# Fitting a nanobody to a DUF3783 protein

How does a binder cover a surface that is oily in one place and charged in the next? This site on a DUF3783 domain-containing protein from Euryarchaeota has a short hydrophobic strand among helices bearing acidic, basic and aromatic side chains. Burying oily groups is generally favorable, while taking water away from charges has a cost.

All structures and effects on binding here are computed estimates, untested by experiment.

Target sequence: MKKQKHIVIYGYNKEDVNKLIIFLENKLDVKLEIISASGKESFKIADILENSESTFFEEKEEKVVMFLDFLDEEIRYLLYNFSEINIPKPLFCVLTEHNIEWNFDKLIMDLKEERKHFEEKRKSESSC

Starting nanobody sequence: QVQLVESGGGLVQPGGSLRLSCAASGRTESFLSMNWVRQPPGKGLEWVSGIDIVDDETTYADSVEGRFTIIRDNDKKMVYLQMTSLKTEDTAVYYCAKGDEVYSRKNLTYEGQGTQVTVSS

Co-folded model of the target and the binder:
Amino acid sequence: MKKQKHIVIYGYNKEDVNKLIIFLENKLDVKLEIISASGKESFKIADILENSESTFFEEKEEKVVMFLDFLDEEIRYLLYNFSEINIPKPLFCVLTEHNIEWNFDKLIMDLKEERKHFEEKRKSESSC
Amino acid sequence: QVQLVESGGGLVQPGGSLRLSCAASGRTESFLSMNWVRQPPGKGLEWVSGIDIVDDETTYADSVEGRFTIIRDNDKKMVYLQMTSLKTEDTAVYYCAKGDEVYSRKNLTYEGQGTQVTVSS
Repeated sequence: MKKQKHIVIYGYNKEDVNKLIIFLENKLDVKLEIISASGKESFKIADILENSESTFFEEKEEKVVMFLDFLDEEIRYLLYNFSEINIPKPLFCVLTEHNIEWNFDKLIMDLKEERKHFEEKRKSESSC
Repeated sequence: QVQLVESGGGLVQPGGSLRLSCAASGRTESFLSMNWVRQPPGKGLEWVSGIDIVDDETTYADSVEGRFTIIRDNDKKMVYLQMTSLKTEDTAVYYCAKGDEVYSRKNLTYEGQGTQVTVSS
């Protein structure tokens, strides 16, 4: 029997969401339940999860994928093989007891800040 | 539900070594990194080291780089902090914590009581 998994998605259009669903369901043998955060940027993540019936997907420059109940092996597989899906790479995160209380736009900003710091550190440590 | 239990602390002389352990029980919560943080006496929390779950990429605070090594053993559900060349300023309560992203130094989740490391002659 397939395990049911939940994921919050933001910033992808519907076509790209479908590519992600097909990849994950086929490769991990799971059934995905998609929770869209499009149009809910000012809402708490907790409230987005409680009102998860939206099928609205709006393309944005920043893409986010938040895992709710994935095993670390499942996350590792997706991240290692993400380029095979041929969609823009998102900011990845997981739901925690801390970030569930954040507005979604705060989550986006936090992810961007940490990603930028890490990328700048890698550039300064690289040689040409 | 993940429960984090730290152990392996103790009293050690400057220049000595210790290996801290973090046991993660349960399996229902996801995370993208595991981290060590410390709280020196009378001071706030200070991030020490992190390791991601994707390719075990490690990161270190400047103050410990070259002396501490973070290690993950997925089969045993363990994370370790191998500490060498210990200094008196390494004295602190050490906590392990889970991170919500691959590179996470802030807003970490921890549930353990920590383990005391005391570096003193």

Residues are numbered sequentially along each chain, not by an antibody scheme. Each variant is made from the running best and compared with it.

## The hydrophobic strand and its flanking helices

Binder L32 rests against target I75, F92, C93 and V94. What does the replacement L32N do?

Result: It is predicted to weaken binding. The variant cannot be placed reliably, so its contacts are unknown, but a polar amide probably suits this oily patch less well than leucine.

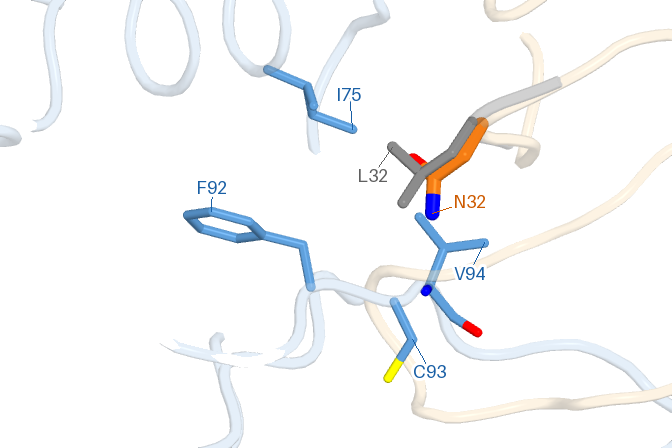
L32N laid onto the earlier design's pose, with the old side chain gray, the new one orange, and target I75, F92, C93 and V94 blue. In every panel, a dashed line is a polar contact in that particular model; the text follows the consensus of the predictions, so the two can differ.

Binder E101 touches target L111 and E114, with its negative charge near D110 and E114. How does E101S fare?

Result: It comes out ahead in the prediction and becomes the running best. S101 hydrogen-bonds to target E114, and binder Y103 gains contact with target R115. The small, neutral serine likely relieves repulsion between acids.

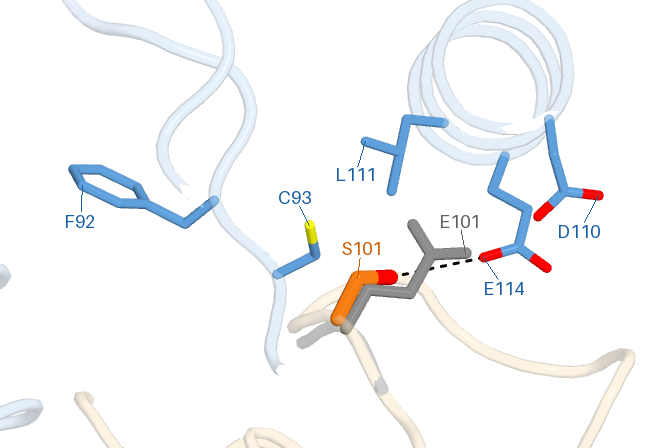
E101S with target D110, L111 and E114.

Binder S30 only grazes target F70, D72, I75 and V94. What happens when S30T adds a methyl group?

Result: The replacement is expected to hurt. T30 hydrogen-bonds to the backbone of target F70 and lies against I75 and V94, closer contacts that do not explain the setback.

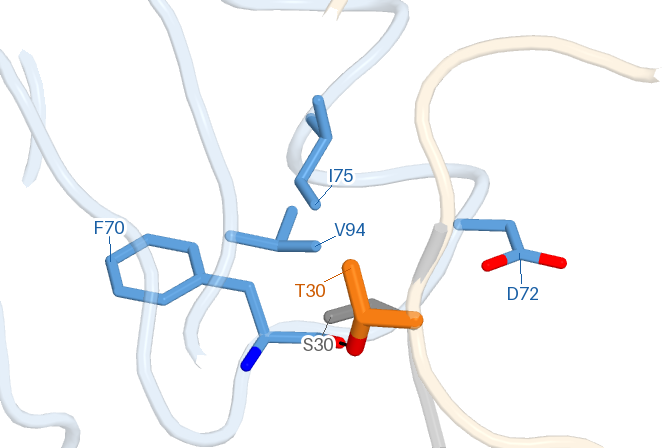
S30T with target F70, D72, I75 and V94.

Binder E57 touches target F118 and forms a salt bridge with R122, while binder R105 leans on and hydrogen-bonds to target H117. What if E57Q+R105N neutralizes both?

Result: The pair is predicted to be harmful. No dependable binding arrangement emerges. Lost charge interactions may contribute, but neither replacement can be blamed individually.

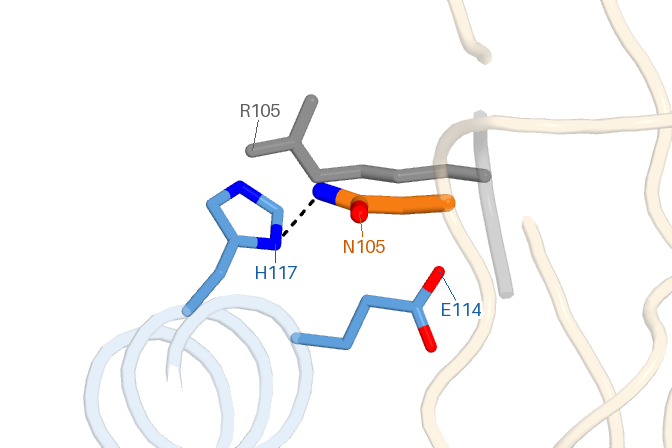
R105N with target E114 and H117.

Binder D100 shares a backbone-to-backbone hydrogen bond with target V94, also bonds to N99, and sits near acidic E114. What follows from D100H?

Result: It is predicted to strengthen binding and is carried forward. H100 keeps those bonds, adds a hydrogen bond to target D110 and meets W102. Elsewhere, binder E65 gains contact with target E125. Histidine plausibly helps by exchanging an unwelcome negative charge for a ring that can both pack and hydrogen-bond.

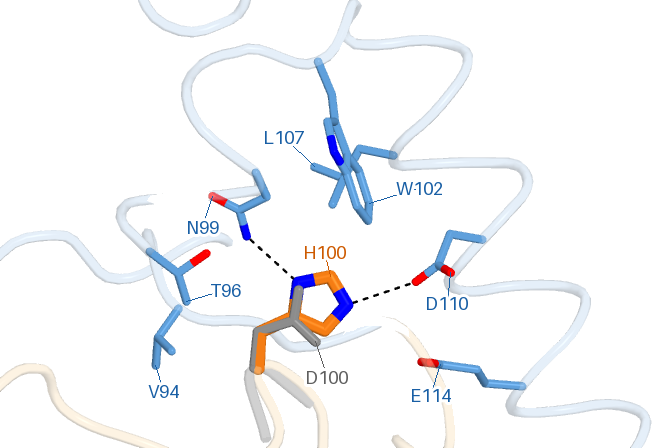
D100H with target V94, N99, W102, D110 and E114.

## The nanobody's first binding loop

Binder E29 hydrogen-bonds to the backbone of target E97. How does E29H compare?

Result: It is predicted to be harmless, about level with the running best, and is not kept. H29 has no lasting target contact. Binder R105 and K106 gain interactions with target E114 while binder S101 loses its own, so the changes may cancel.

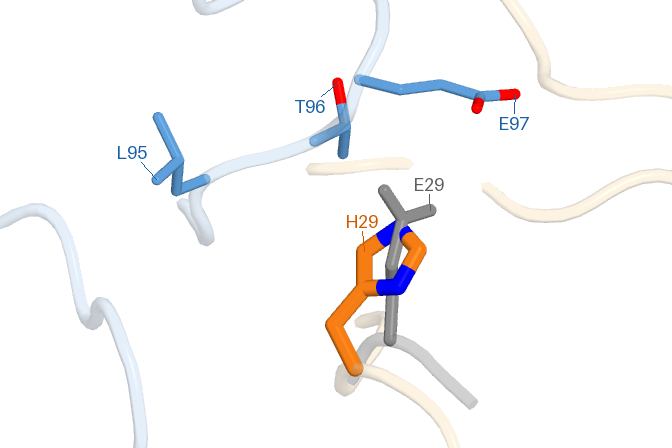
E29H with target L95, T96 and E97.

Binder F31 lightly brushes target D72 and V94. What is the effect of F31L?

Result: The variant comes out far behind in the prediction. L31 makes a backbone hydrogen bond with target D72, which cannot account for the drop. The phenylalanine ring may support the loop's own shape.

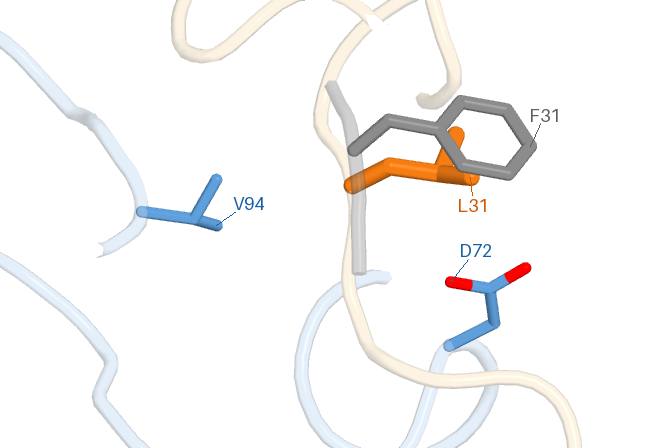
F31L with target D72 and V94.

What if L32F puts an aromatic ring where the binder's leucine meets target I75, F92, C93 and V94?

Result: This is predicted to weaken binding greatly. F32 keeps those neighbors and reaches target F67 and L79, but binder E65 and R105 lose their packing against target E125 and H117, respectively. The larger ring may shift the whole nanobody. Together with L32N, this suggests that size and hydrophobicity both matter here.

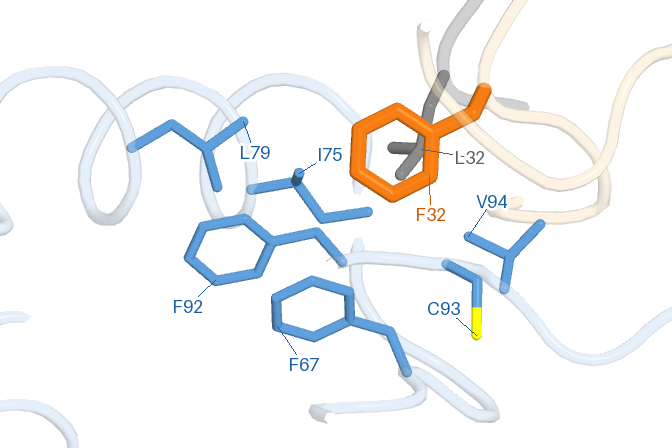
L32F with target F67, I75, L79, F92, C93 and V94.

How does E29F fare, replacing the binder glutamate that bonds to the backbone of target E97?

Result: It is inferior by the score. F29 finds no steady partner on the target. Histidine lost the same bond harmlessly, so the cost may come from leaving an oily ring exposed.

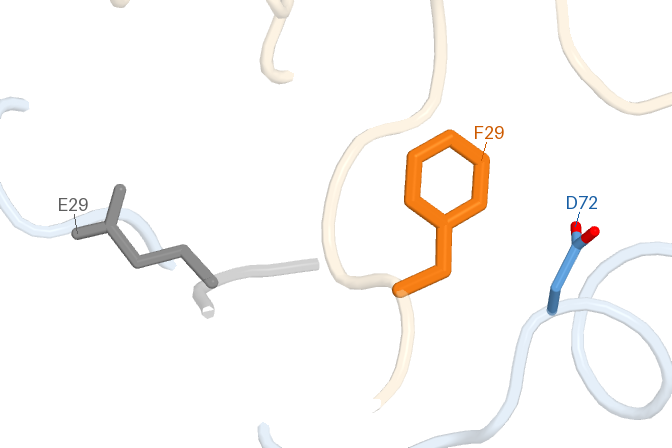
E29F near target D72, with the old binder laid onto the new pose.

## Around the target's strand

Binder V54 rests on target L79, and binder V102 just reaches target L79 and F92. What comes of enlarging both with V54Y+V102W?

Result: The combination is expected to hurt. Y54 contacts target L79 and Y80 and hydrogen-bonds to their backbones, while binder W102 lies against target L79, K89 and F92. The added contacts do not explain the outcome, though either ring might crowd the fit.

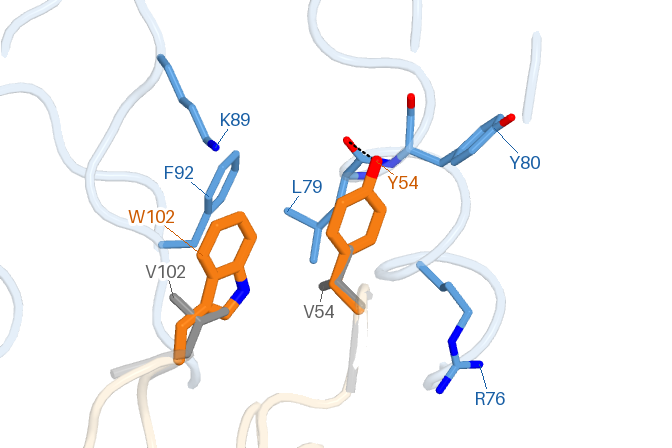
V54Y+V102W with target L79, Y80, K89 and F92.

Binder N107 sits against target W102 and hydrogen-bonds to D110. What does N107M change?

Result: It comes out behind in the prediction. M107 still touches target W102, but its side chain cannot donate a hydrogen bond to D110, which is the likely cost.

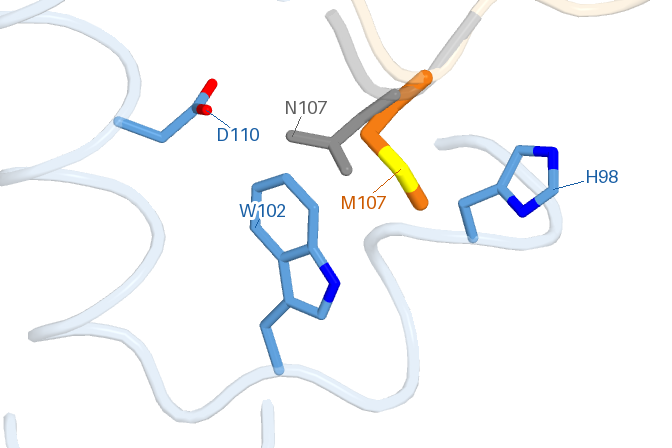
N107M with target H98, W102 and D110.

Binder E57 touches target F118 and pairs with R122, while binder H100 engages target V94, N99, W102 and D110. Where does E57F+H100E stand?

Result: It is far inferior by the score. F57 contacts target F118 and R122 without the salt bridge. E100 keeps most of histidine's contacts but faces target D110 with a like charge. Binder D55 picks up target R122, while binder Y60 and D62 lose target K121 and binder E65 loses target E125. Renewed repulsion would agree with the D100H result, although F57 may share the blame.

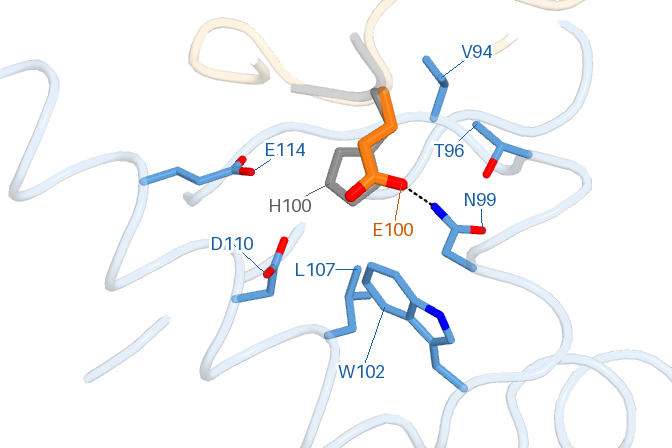
H100E with target V94, N99, W102 and D110.

In the running best, binder S30 bonds to the backbone of target F70 and touches V94, while binder N107 meets target W102 and D110. What about S30T+N107K?

Result: The pair is predicted to be very harmful, and its position on the target is uncertain. S30T was already unfavorable alone in an earlier background, and the lysine's share is not isolated.

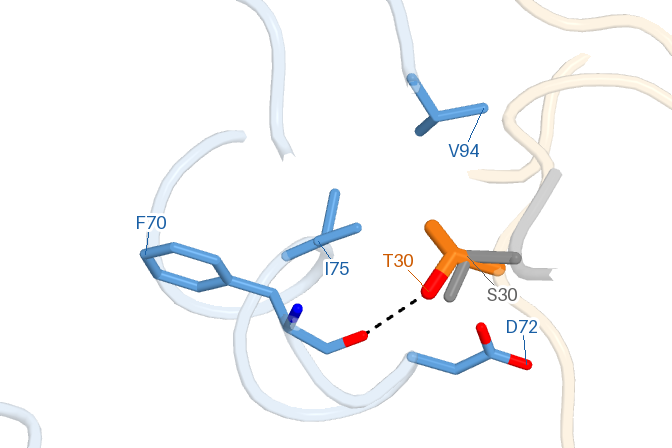
S30T with target F70, D72, I75 and V94.

## Along the target's charged helices

Binder I53 makes a backbone hydrogen bond with target R76, and binder Y103 lies across target E114, R115 and F118. What happens when I53A+Y103I shrinks both?

Result: The change is expected to hurt badly. A53 only skims target R76 and Y80, while I103 keeps tyrosine's neighbors. Binder E65 and S101 lose contacts with target E125 and E114, respectively. Either smaller side chain could loosen the fit.

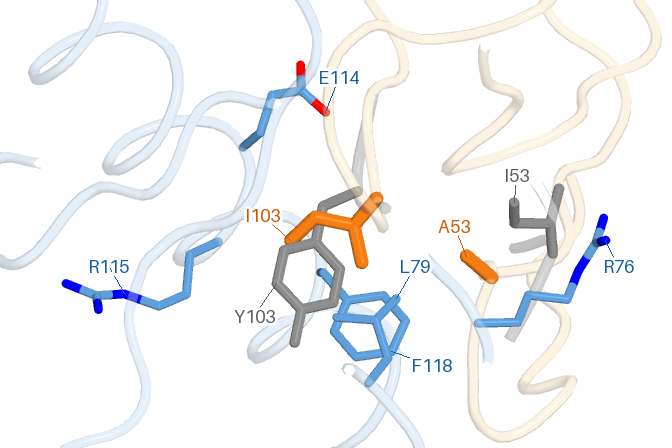
I53A+Y103I with target R76, L79, E114, R115 and F118.

Binder E57 and T59 both touch target F118, and E57 also forms a salt bridge with target R122. How does E57Q+T59I do?

Result: It is predicted to be helpful and becomes the running best. Q57 gives up the salt bridge and scarcely meets target F118, while I59 presses against F118 and K121. Binder R105 gains a salt bridge and other contacts with target E114 as binder S101 loses its bond there. Isoleucine may better suit the aromatic ring and lysine's hydrocarbon stem, but neither replacement is tested alone.

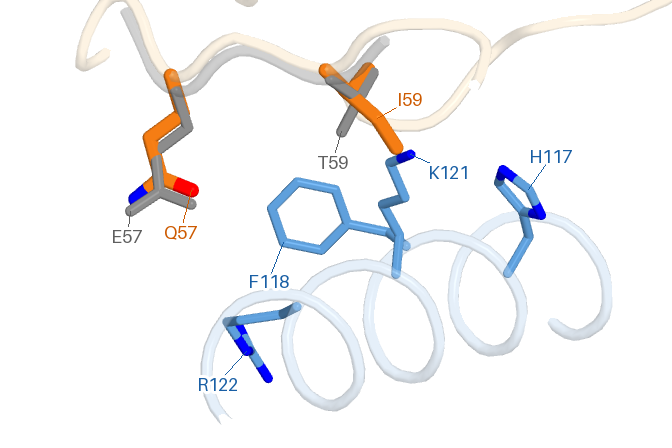
E57Q+T59I with target H117, F118, K121 and R122.

Binder K106 forms a salt bridge with target E113, and binder N107 contacts target W102 and D110. What does K106P+N107K bring?

Result: It is predicted to weaken binding sharply. P106 and K107 make only glancing contact with target H117 and D110, respectively, and contacts elsewhere are reshuffled. Lost polar pairings or proline's constraint on the loop could be responsible. Both variants containing N107K fall far behind, but each carries another replacement.

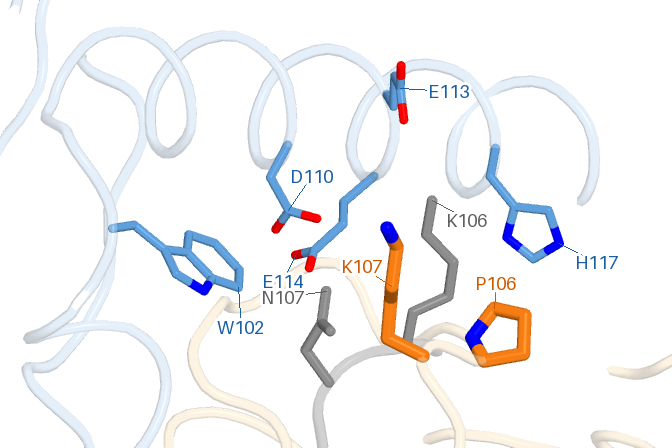
K106P+N107K with target W102, D110, E113 and H117.

## The whole interface

The overall best carries E57Q+T59I+D100H+E101S. It comes out far ahead of the start in the prediction, with moderate confidence in its modeled interface.

Final nanobody sequence: QVQLVESGGGLVQPGGSLRLSCAASGRTESFLSMNWVRQPPGKGLEWVSGIDIVDDQTIYADSVEGRFTIIRDNDKKMVYLQMTSLKTEDTAVYYCAKGHSVYSRKNLTYEGQGTQVTVSS

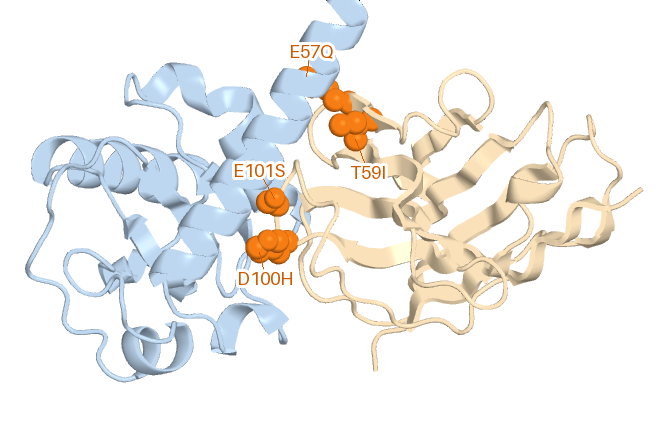
The final complex, with the target pale blue, the binder pale orange and the side chains that differ from the start as orange spheres.

At the target's hydrophobic strand, the predictions favor a medium-sized oily side chain, binder L32, beside a small S30 and an aromatic F31. Near target D110 and E114, they favor hydrogen-bonding groups without negative charge: binder H100, S101 and N107. Binder R105 and K106 supply positive partners for target E114 and E113. Around target F118, the favored design offers hydrophobic packing from binder I59 and Y103, with neutral Q57 nearby. The evidence for binder positions 57, 59, 103, 105 and 106 comes only from paired replacements.

The predictions argue against acids at binder positions 100 and 101, a polar or oversized residue at 32, an oily ring at 29, and enlarging 54 and 102 together. Overall, they favor matched charge and size over simply adding contacts.